Designing a minibinder for an archaeal cyclic nucleotide-binding domain-containing protein

Target sequence: MYKVYSLKKEKRKTLDTLLADDIVGRQTIIYKDSENYGGTGEDLYVLIEGSAEIFSRIAEMKLEGLVEIKTPEVIYKQIKAEEDKAEGGMGFMFGQ

Starting binder: SEEVIRKLRFLLGSIEAAAEELRRDGSFSERLADLRFRYFLQAAPRVREAGSEEAREILRRIQEILEGRLMPLPRFRELREEMREEIRRQ

Computed backbone of the complex, before any changes:
């Protein structure tokens, strides 16, 4: 299960709280400048992969400025394509 | 030992590019950082076995960049400690 959130770059404290959380911070978290993914560049796009319980926990944290993107599929596919390319390059070099 | 140095230079380049992306764009992937830590840990025993000062210098540079990016993250606490131990063994 995944979700993509939008977060204004000036709300860095919210991102730091997610990353520091003992449960959420152990999930797959990727954040990107929205300008590179069809946004304005005022936001980060924050991709989180985890179970439904992880997203319930995030909602319970009531973090300021973290807004779920309701139609994230194009953003998700673009982020994953870049991630898979970088992972493949490292796996090739290290014989994985 | 040429093989070890080639792998380390690739890993260093990947990490330097990630550092520049974060500085320029505020962008970061914890997933790719996790992979980079694990490849660092895979390489470190081979650097120790090779006895190459060039390989050790590259390994220390990689560690410096990784630690500078990931210090407060609970996800990497154990991996960070393992990395420090491997550096001490060099």
């Amino acid at each position: 299960m995944y979700k993509v959130y939008s977060l204004k770059k000036e709300k860095r404290k919210t991102l730091d709280t997610l990353l520091a959380d003992d449960i959420v911070g152990r999930q797959t978290i990727i954040y990107k400048d929205s300008e590179n993914y069809g946004g304005t560049g005022e936001d980060l796009y924050v991709l989180i992969e985890g179970s439904a319980e992880i997203f319930s926990r995030i909602a319970e944290m009531k973090l300021e400025g973290l807004v779920e993107i309701k139609t994230p599929e194009v953003i998700y596919k673009q982020i994953k394509a870049e991630e898979d390319k970088a992972e493949g390059g490292m796996g090739f070099m290290f014989g994985q | 030992s040429e093989e070890v140095i080639r792998k380390l230079r690739f890993l260093l380049g990947s990490i330097e590019a990630a550092a520049e992306e974060l500085r320029r764009d505020g962008s970061f992937s914890e997933r790719l950082a996790d992979l980079r830590f694990r490849y660092f840990l895979q390489a470190a025993p081979r650097v120790r076995e090779a006895g190459s000062e060039e390989a050790r210098e590259i390994l220390r540079r990689i560690q410096e960049i990784l630690e500078g990016r990931l210090m407060p993250l609970p996800r990497f606490r154990e991996l960070r400690e393992e990395m420090r131990e491997e550096i001490r063994r060099q």

Every structure and binding outcome here is a computed prediction, with no measurement behind it.

1. Does the F10M variant still hold onto the target as well as the starting design? No, it is predicted to hold on less well. F10, in the binder's first helix, lies against the target's G89, M90 and M93. Methionine keeps M93 and reaches F94 but lets go of G89 and M90, and the binder's E21 loses its salt bridge to target K32. A broad ring probably covers this helical surface better than a thin, flexible chain. The starting design remains the parent.

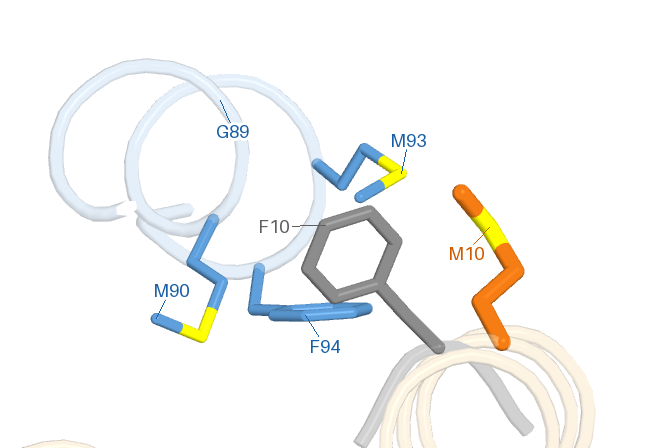
F10M beside target G89, M90, M93 and F94, with the old side chain in gray, the new one in orange and target residues in blue. In every panel, a dashed line is a polar contact in that particular model; the text follows the consensus of the predictions, so the two can differ.

2. Is F10Y/F28Y/L35V/Y39I worth pursuing for binding? Yes, it is predicted to bind better. Y10 stays aromatic but packs only on target M93, while Y28, in the loop after helix 1, keeps the backbone hydrogen bond and packing with target Y31. In helix 2, the smaller V35 retains target E87 and gives up M90, and I39 trades target Q96 for M93 while keeping M90 and F94. That may give a snugger nonpolar fit, though no single change can be credited. This design becomes the parent.

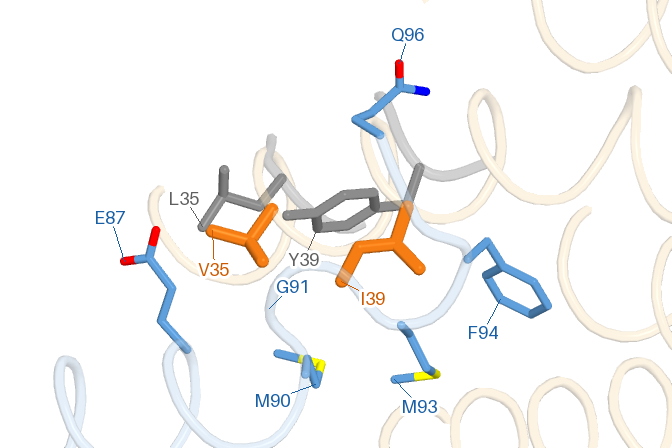
Y39I and L35V with target E87, M90, G91, M93, F94 and Q96.

3. Is binding to the target worse or better with E21W/R46E? Far worse, by prediction, with no reliable bound structure. In the parent, E21 in helix 1 only grazes target K32, while R46 in helix 2 packs on target F94 and hydrogen-bonds to its backbone. Glutamate cannot donate that bond, and tryptophan replaces an acid near a lysine with a bulky ring. Either could be responsible.

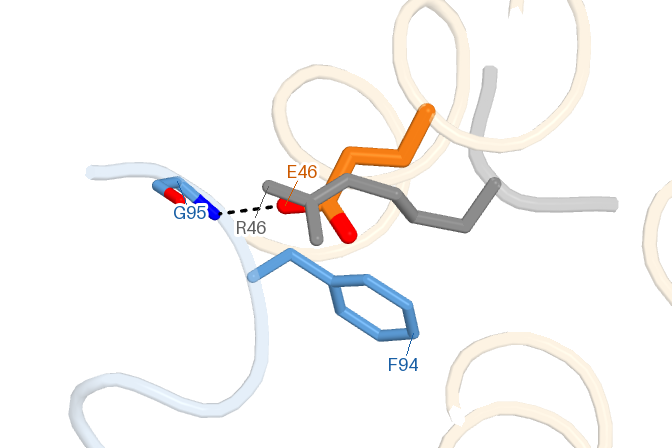
R46E near target F94 and G95.

4. Does R36Y hold onto the target as well as the parent? No, it is expected to hold on far less well, and its placement becomes uncertain. R36, in helix 2, packs against target M90. Arginine can bend its long stem along a methionine while leaving its charge in water, and a rigid ring may not fit the same space.

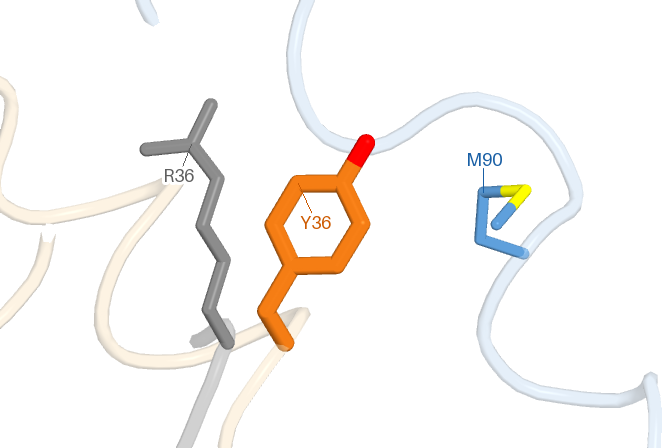
R36Y next to target M90.

5. Is K7Y/L8W/Y28L/Q42R worth pursuing? No, predicted binding is far worse, and no convincing complex emerges. In the parent's first helix, K7 and L8 both pack on target F94, and K7 also packs and hydrogen-bonds with M93. Loop residue Y28 lies against target Y31, and Q42 in helix 2 skims target F94 and Q96. The large new rings might crowd F94, or leucine might support Y31 poorly, but the effects cannot be separated.

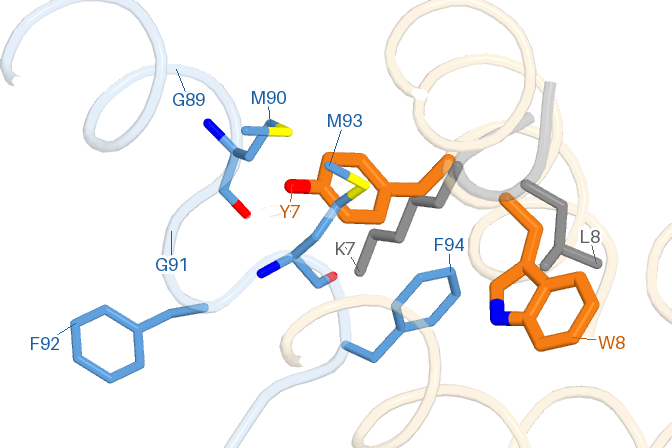
K7Y and L8W, with the variant laid onto the earlier design's pose, by target G89 through F94.

6. Is binding worse or better with D25T? Far worse, according to the model. D25, near the end of helix 1, packs against target D33 despite their like charges. Threonine removes that apparent repulsion but makes only glancing contact with target K9 and D33. Its branched shape may suit the helix end poorly, although the contacts do not explain so large a loss.

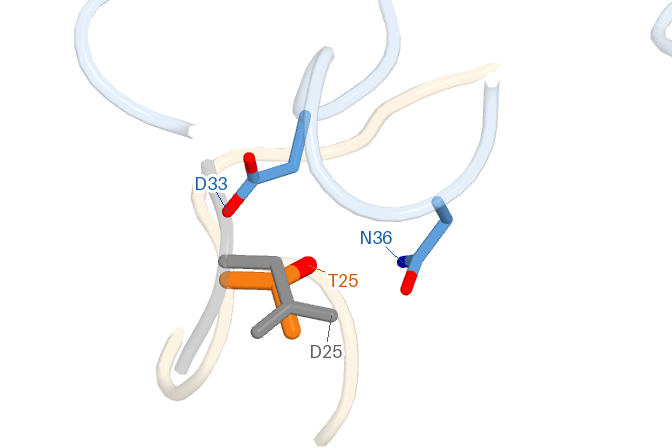
D25T with target D33 and N36.

7. Does D25N/L32F keep the parent's grip on the target? No, the computed grip is far weaker, with no dependable binding position. Asparagine preserves roughly the shape of D25 beside target D33 but drops the charge. L32, in helix 2, fits against the target helix at E83, A86 and E87, where phenylalanine may be too large. Since replacing D25 alone has already proved costly, the ring cannot simply take the blame.

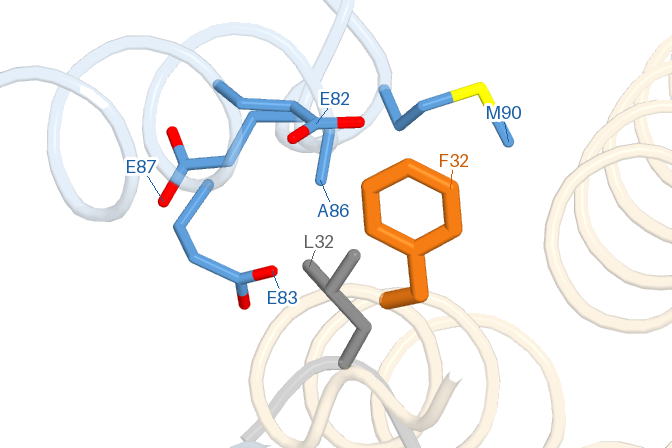
L32F against target E82, E83, A86, E87 and M90.

8. Is G26D/E30H worth pursuing for binding? No, it is predicted to bind worse. In the binder's loop, G26 hardly meets the target, whereas D26 packs on target L44. At the start of helix 2, H30 keeps the backbone pairing and packing of E30 with target I29 and adds a hydrogen bond to the Q27 backbone. These gains may be outweighed by placing a charge against leucine, losing a flexible glycine, or losing the bond from binder R46 to target F94.

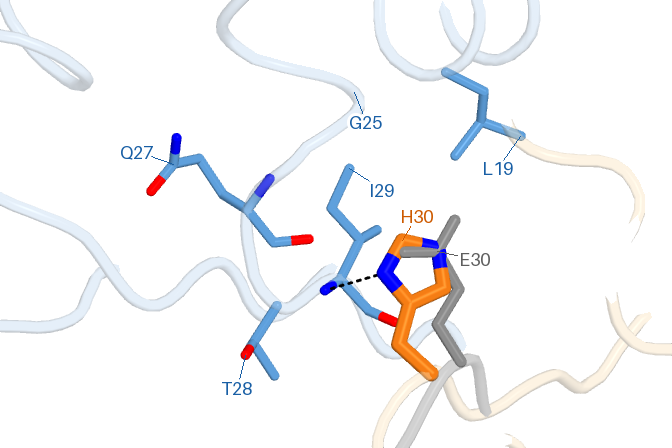
E30H among target L19, G25, Q27, T28 and I29.

9. Is binding worse or better with E21Y/D25E? Far worse in the prediction, which cannot settle on a bound arrangement. Both changes lie in helix 1. Tyrosine removes the acid near target K32, and glutamate keeps the negative charge beside target D33 but extends it farther. Charge alone may not be enough at position 25, though the ring at 21 could equally be the trouble.

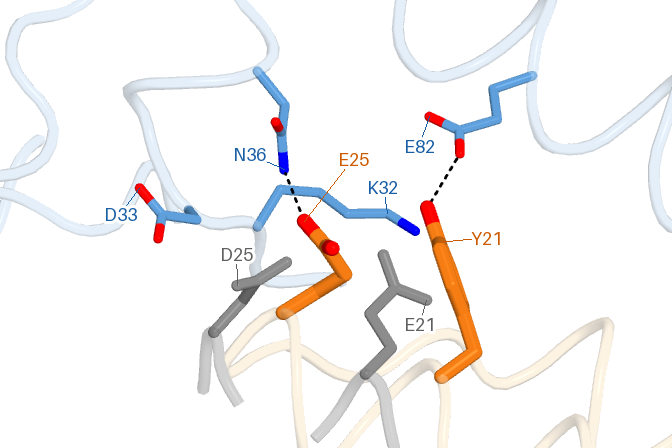
D25E and E21Y near target K32, D33, N36 and E82.

10. Does K7A/E30T still hold onto the target as well as the parent? Yes, and it is predicted to hold on far better. A7 gives up the lysine's hydrogen bond to target M93 yet still packs on M93 and F94. T30 retains the packing and backbone hydrogen bonds with target I29. Meanwhile R75, in binder helix 4, gains hydrogen bonds to the backbone of target R26 and Q27. Shorter side chains may let the surfaces settle together more easily, though neither change is tested alone. This design is the new parent.

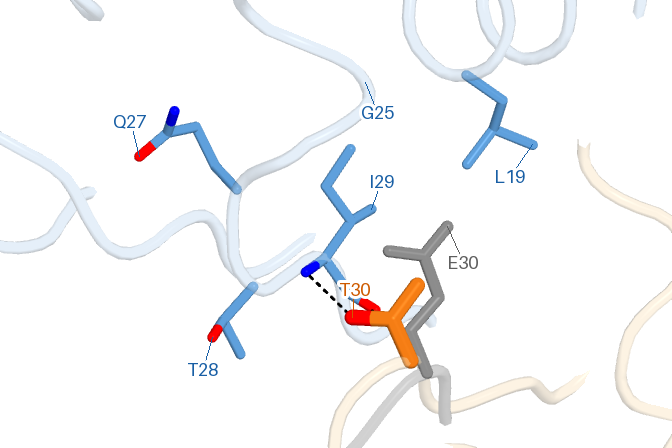
E30T among target L19, G25, Q27, T28 and I29.

11. Is S29T/R31K worth pursuing? No, its modelled binding is far worse. In the loop, T29 keeps the serine's packing on target I30 and hydrogen bond to E83. In helix 2, R31 forms salt bridges with target D84 and E87 and packs on E83 and D84, but lysine keeps only the E87 bridge. Arginine's broad charged tip probably spans this acidic patch better. The extra methyl at 29 may also disturb the loop, since binder D25 and S27 both lose hold of target D33.

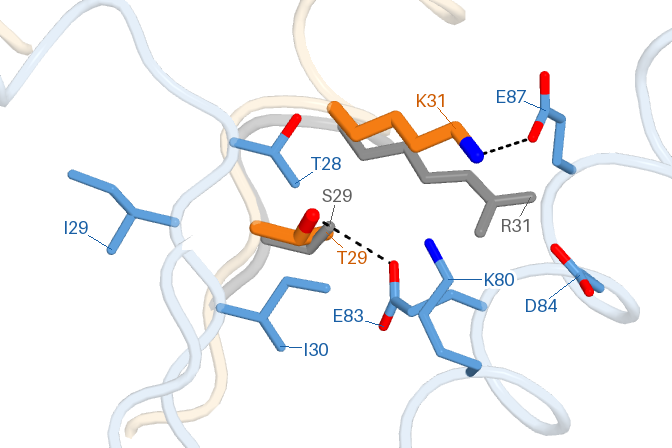
R31K and S29T with target T28, I29, I30, K80, E83, D84 and E87.

12. Is binding worse or better with G26P/R75K? It is predicted to be far worse. In helix 4, K75 preserves the arginine's hydrogen bonds to the backbone of target G25, R26 and Q27. In the loop, P26 touches the target as lightly as glycine does, but binder D25 stops packing on target D33 and S27 loses its bond to that residue's backbone. Proline's rigidity plausibly distorts the loop, although lysine may share the cost.

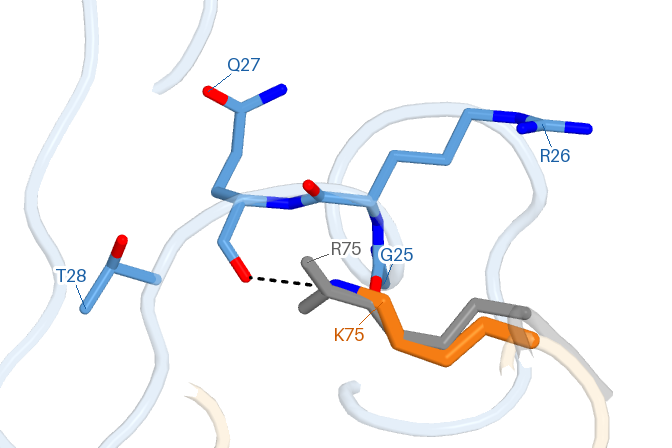
R75K beside target G25, R26, Q27 and T28.

13. Does A7K/Y28F/T30I/Q42K hold on as well as the parent? No, it is expected to hold on far less well. K7 still packs on target M93 and F94, F28 still pairs with target Y31, and K42 stays at the fringe near target F94. I30 gains packing on target L19 and keeps the backbone pairing with I29, but lacks the hydroxyl for threonine's additional hydrogen bond. That loss and the return of lysine at 7 are both plausible causes.

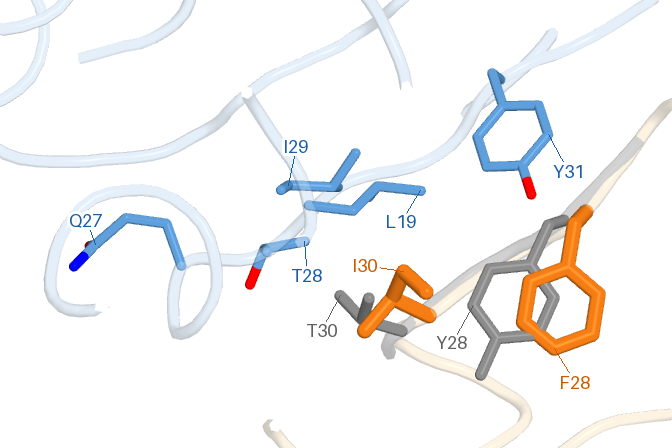
T30I and Y28F with target L19, Q27, T28, I29 and Y31.

14. Is A7R/R75K worth pursuing for binding? No, it is predicted to bind worse. R7 adds a hydrogen bond to the backbone of target M93 and keeps the packing on M93 and F94. K75 still bonds to the backbone of target R26 and Q27 but misses G25. A long side chain at 7 may cost more than its bond returns, or lysine may be a poorer donor at 75. The drop is smaller than with G26P/R75K, which casts further suspicion on the proline.

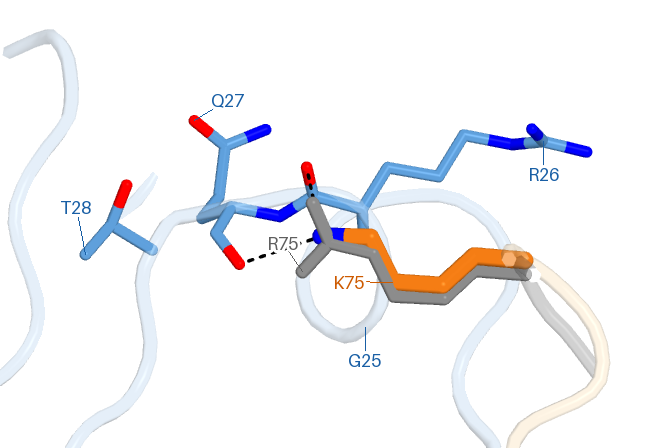
R75K beside target G25, R26, Q27 and T28.

15. Is binding worse or better with S27D/R75E? Far worse, as modelled. In the loop, D27 keeps the serine's packing on target K32 and bond to the D33 backbone. E75 loses the arginine's hydrogen bonds to target G25, R26 and Q27, and neighboring binder L73 leaves target L19. Backbone carbonyls need a donor, which glutamate cannot supply, so position 75 is the likelier cause, though another acid near target D33 may contribute.

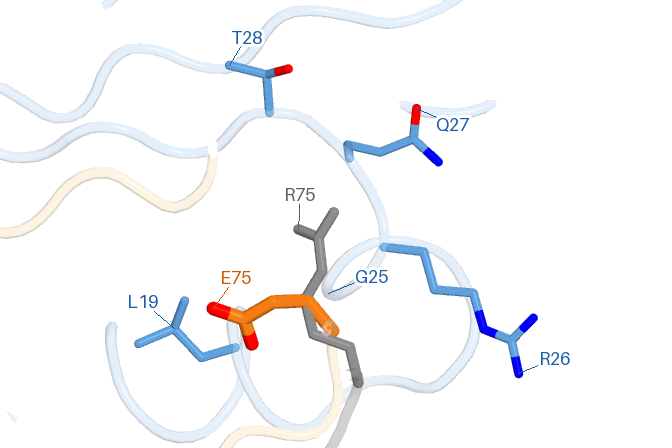
R75E near target L19, G25, R26, Q27 and T28.

16. Does Y10F/Y28F/I39Y/R46M still hold onto the target as well as the parent? Yes, about as well, by prediction. F10 loses a hydrogen bond to the backbone of target G89 but gains packing on M90, and F28 keeps its contacts with target Y31. Y39 exchanges target M93 for G91 and Q96. M46 loses the arginine's hold on target F94, while binder Q42 picks up a bond to that backbone. Gains and losses may cancel, and the parent is kept.

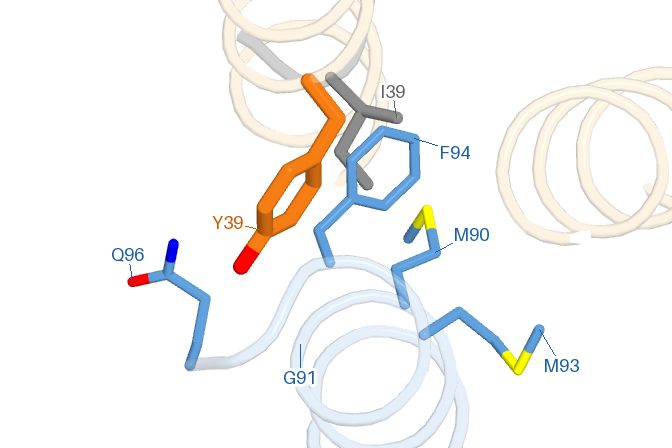
I39Y with target M90, G91, M93, F94 and Q96.

17. Is I39Y alone worth pursuing? Yes, it is predicted to bind better, and it is carried forward. Restoring the original tyrosine in helix 2 keeps the packing on target M90 and F94 and trades M93 for G91, where the absence of a side chain likely leaves room for a ring. Binder Y10 now reaches target M90, L11 replaces L8 against F94, and Q42 bonds to the F94 backbone. This suggests that design 2 gained from its other changes, and that the other changes in design 16 together offset the tyrosine's benefit.

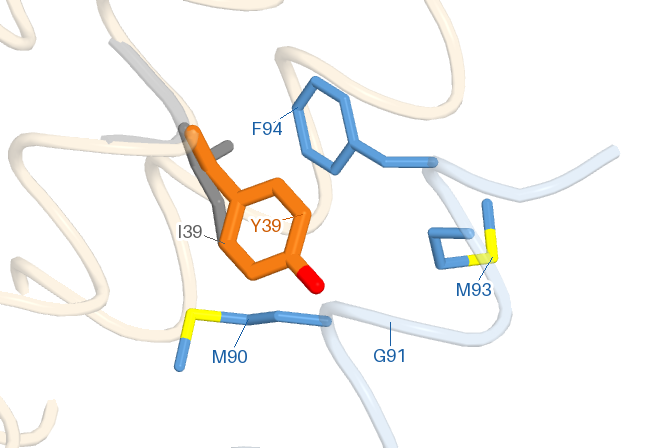
I39Y with target M90, G91, M93 and F94.

Design 17 is the best overall, with a confidently modelled interface and far better predicted binding than the start. It differs from the start by K7A/F10Y/F28Y/E30T/L35V.

Final binder: SEEVIRALRYLLGSIEAAAEELRRDGSYSTRLADVRFRYFLQAAPRVREAGSEEAREILRRIQEILEGRLMPLPRFRELREEMREEIRRQ

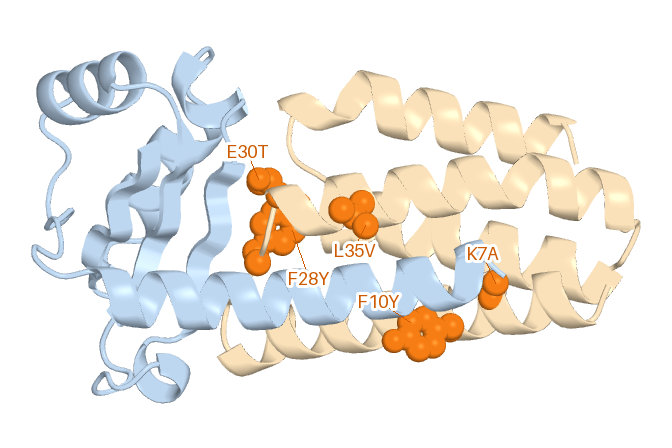
The whole final complex, with the target in pale blue, the binder in pale orange and side chains that differ from the start as orange spheres.

The predictions favor a binder that covers the target's nonpolar M90, M93 and F94 with aromatic rings at positions 10 and 39, a small alanine at 7, and support from L11, V35 and the stem of R36. Along the target's I29 to Y31 strand, they favor backbone pairing from an aromatic residue at 28 and threonine at 30. Arginine suits both position 31, facing the target's acidic E83, D84 and E87, and position 75, donating hydrogen bonds to the backbone of target G25 to Q27.

They also favor keeping the binder's D25, despite its acidic neighbor on the target, and the flexible G26. Methionine at 10, tyrosine at 36 and threonine at 25 each weaken predicted binding on their own. Large rings at 7, 8, 21 or 32, proline at 26 and acids at 46 or 75 also look best avoided, though these appear only alongside other changes.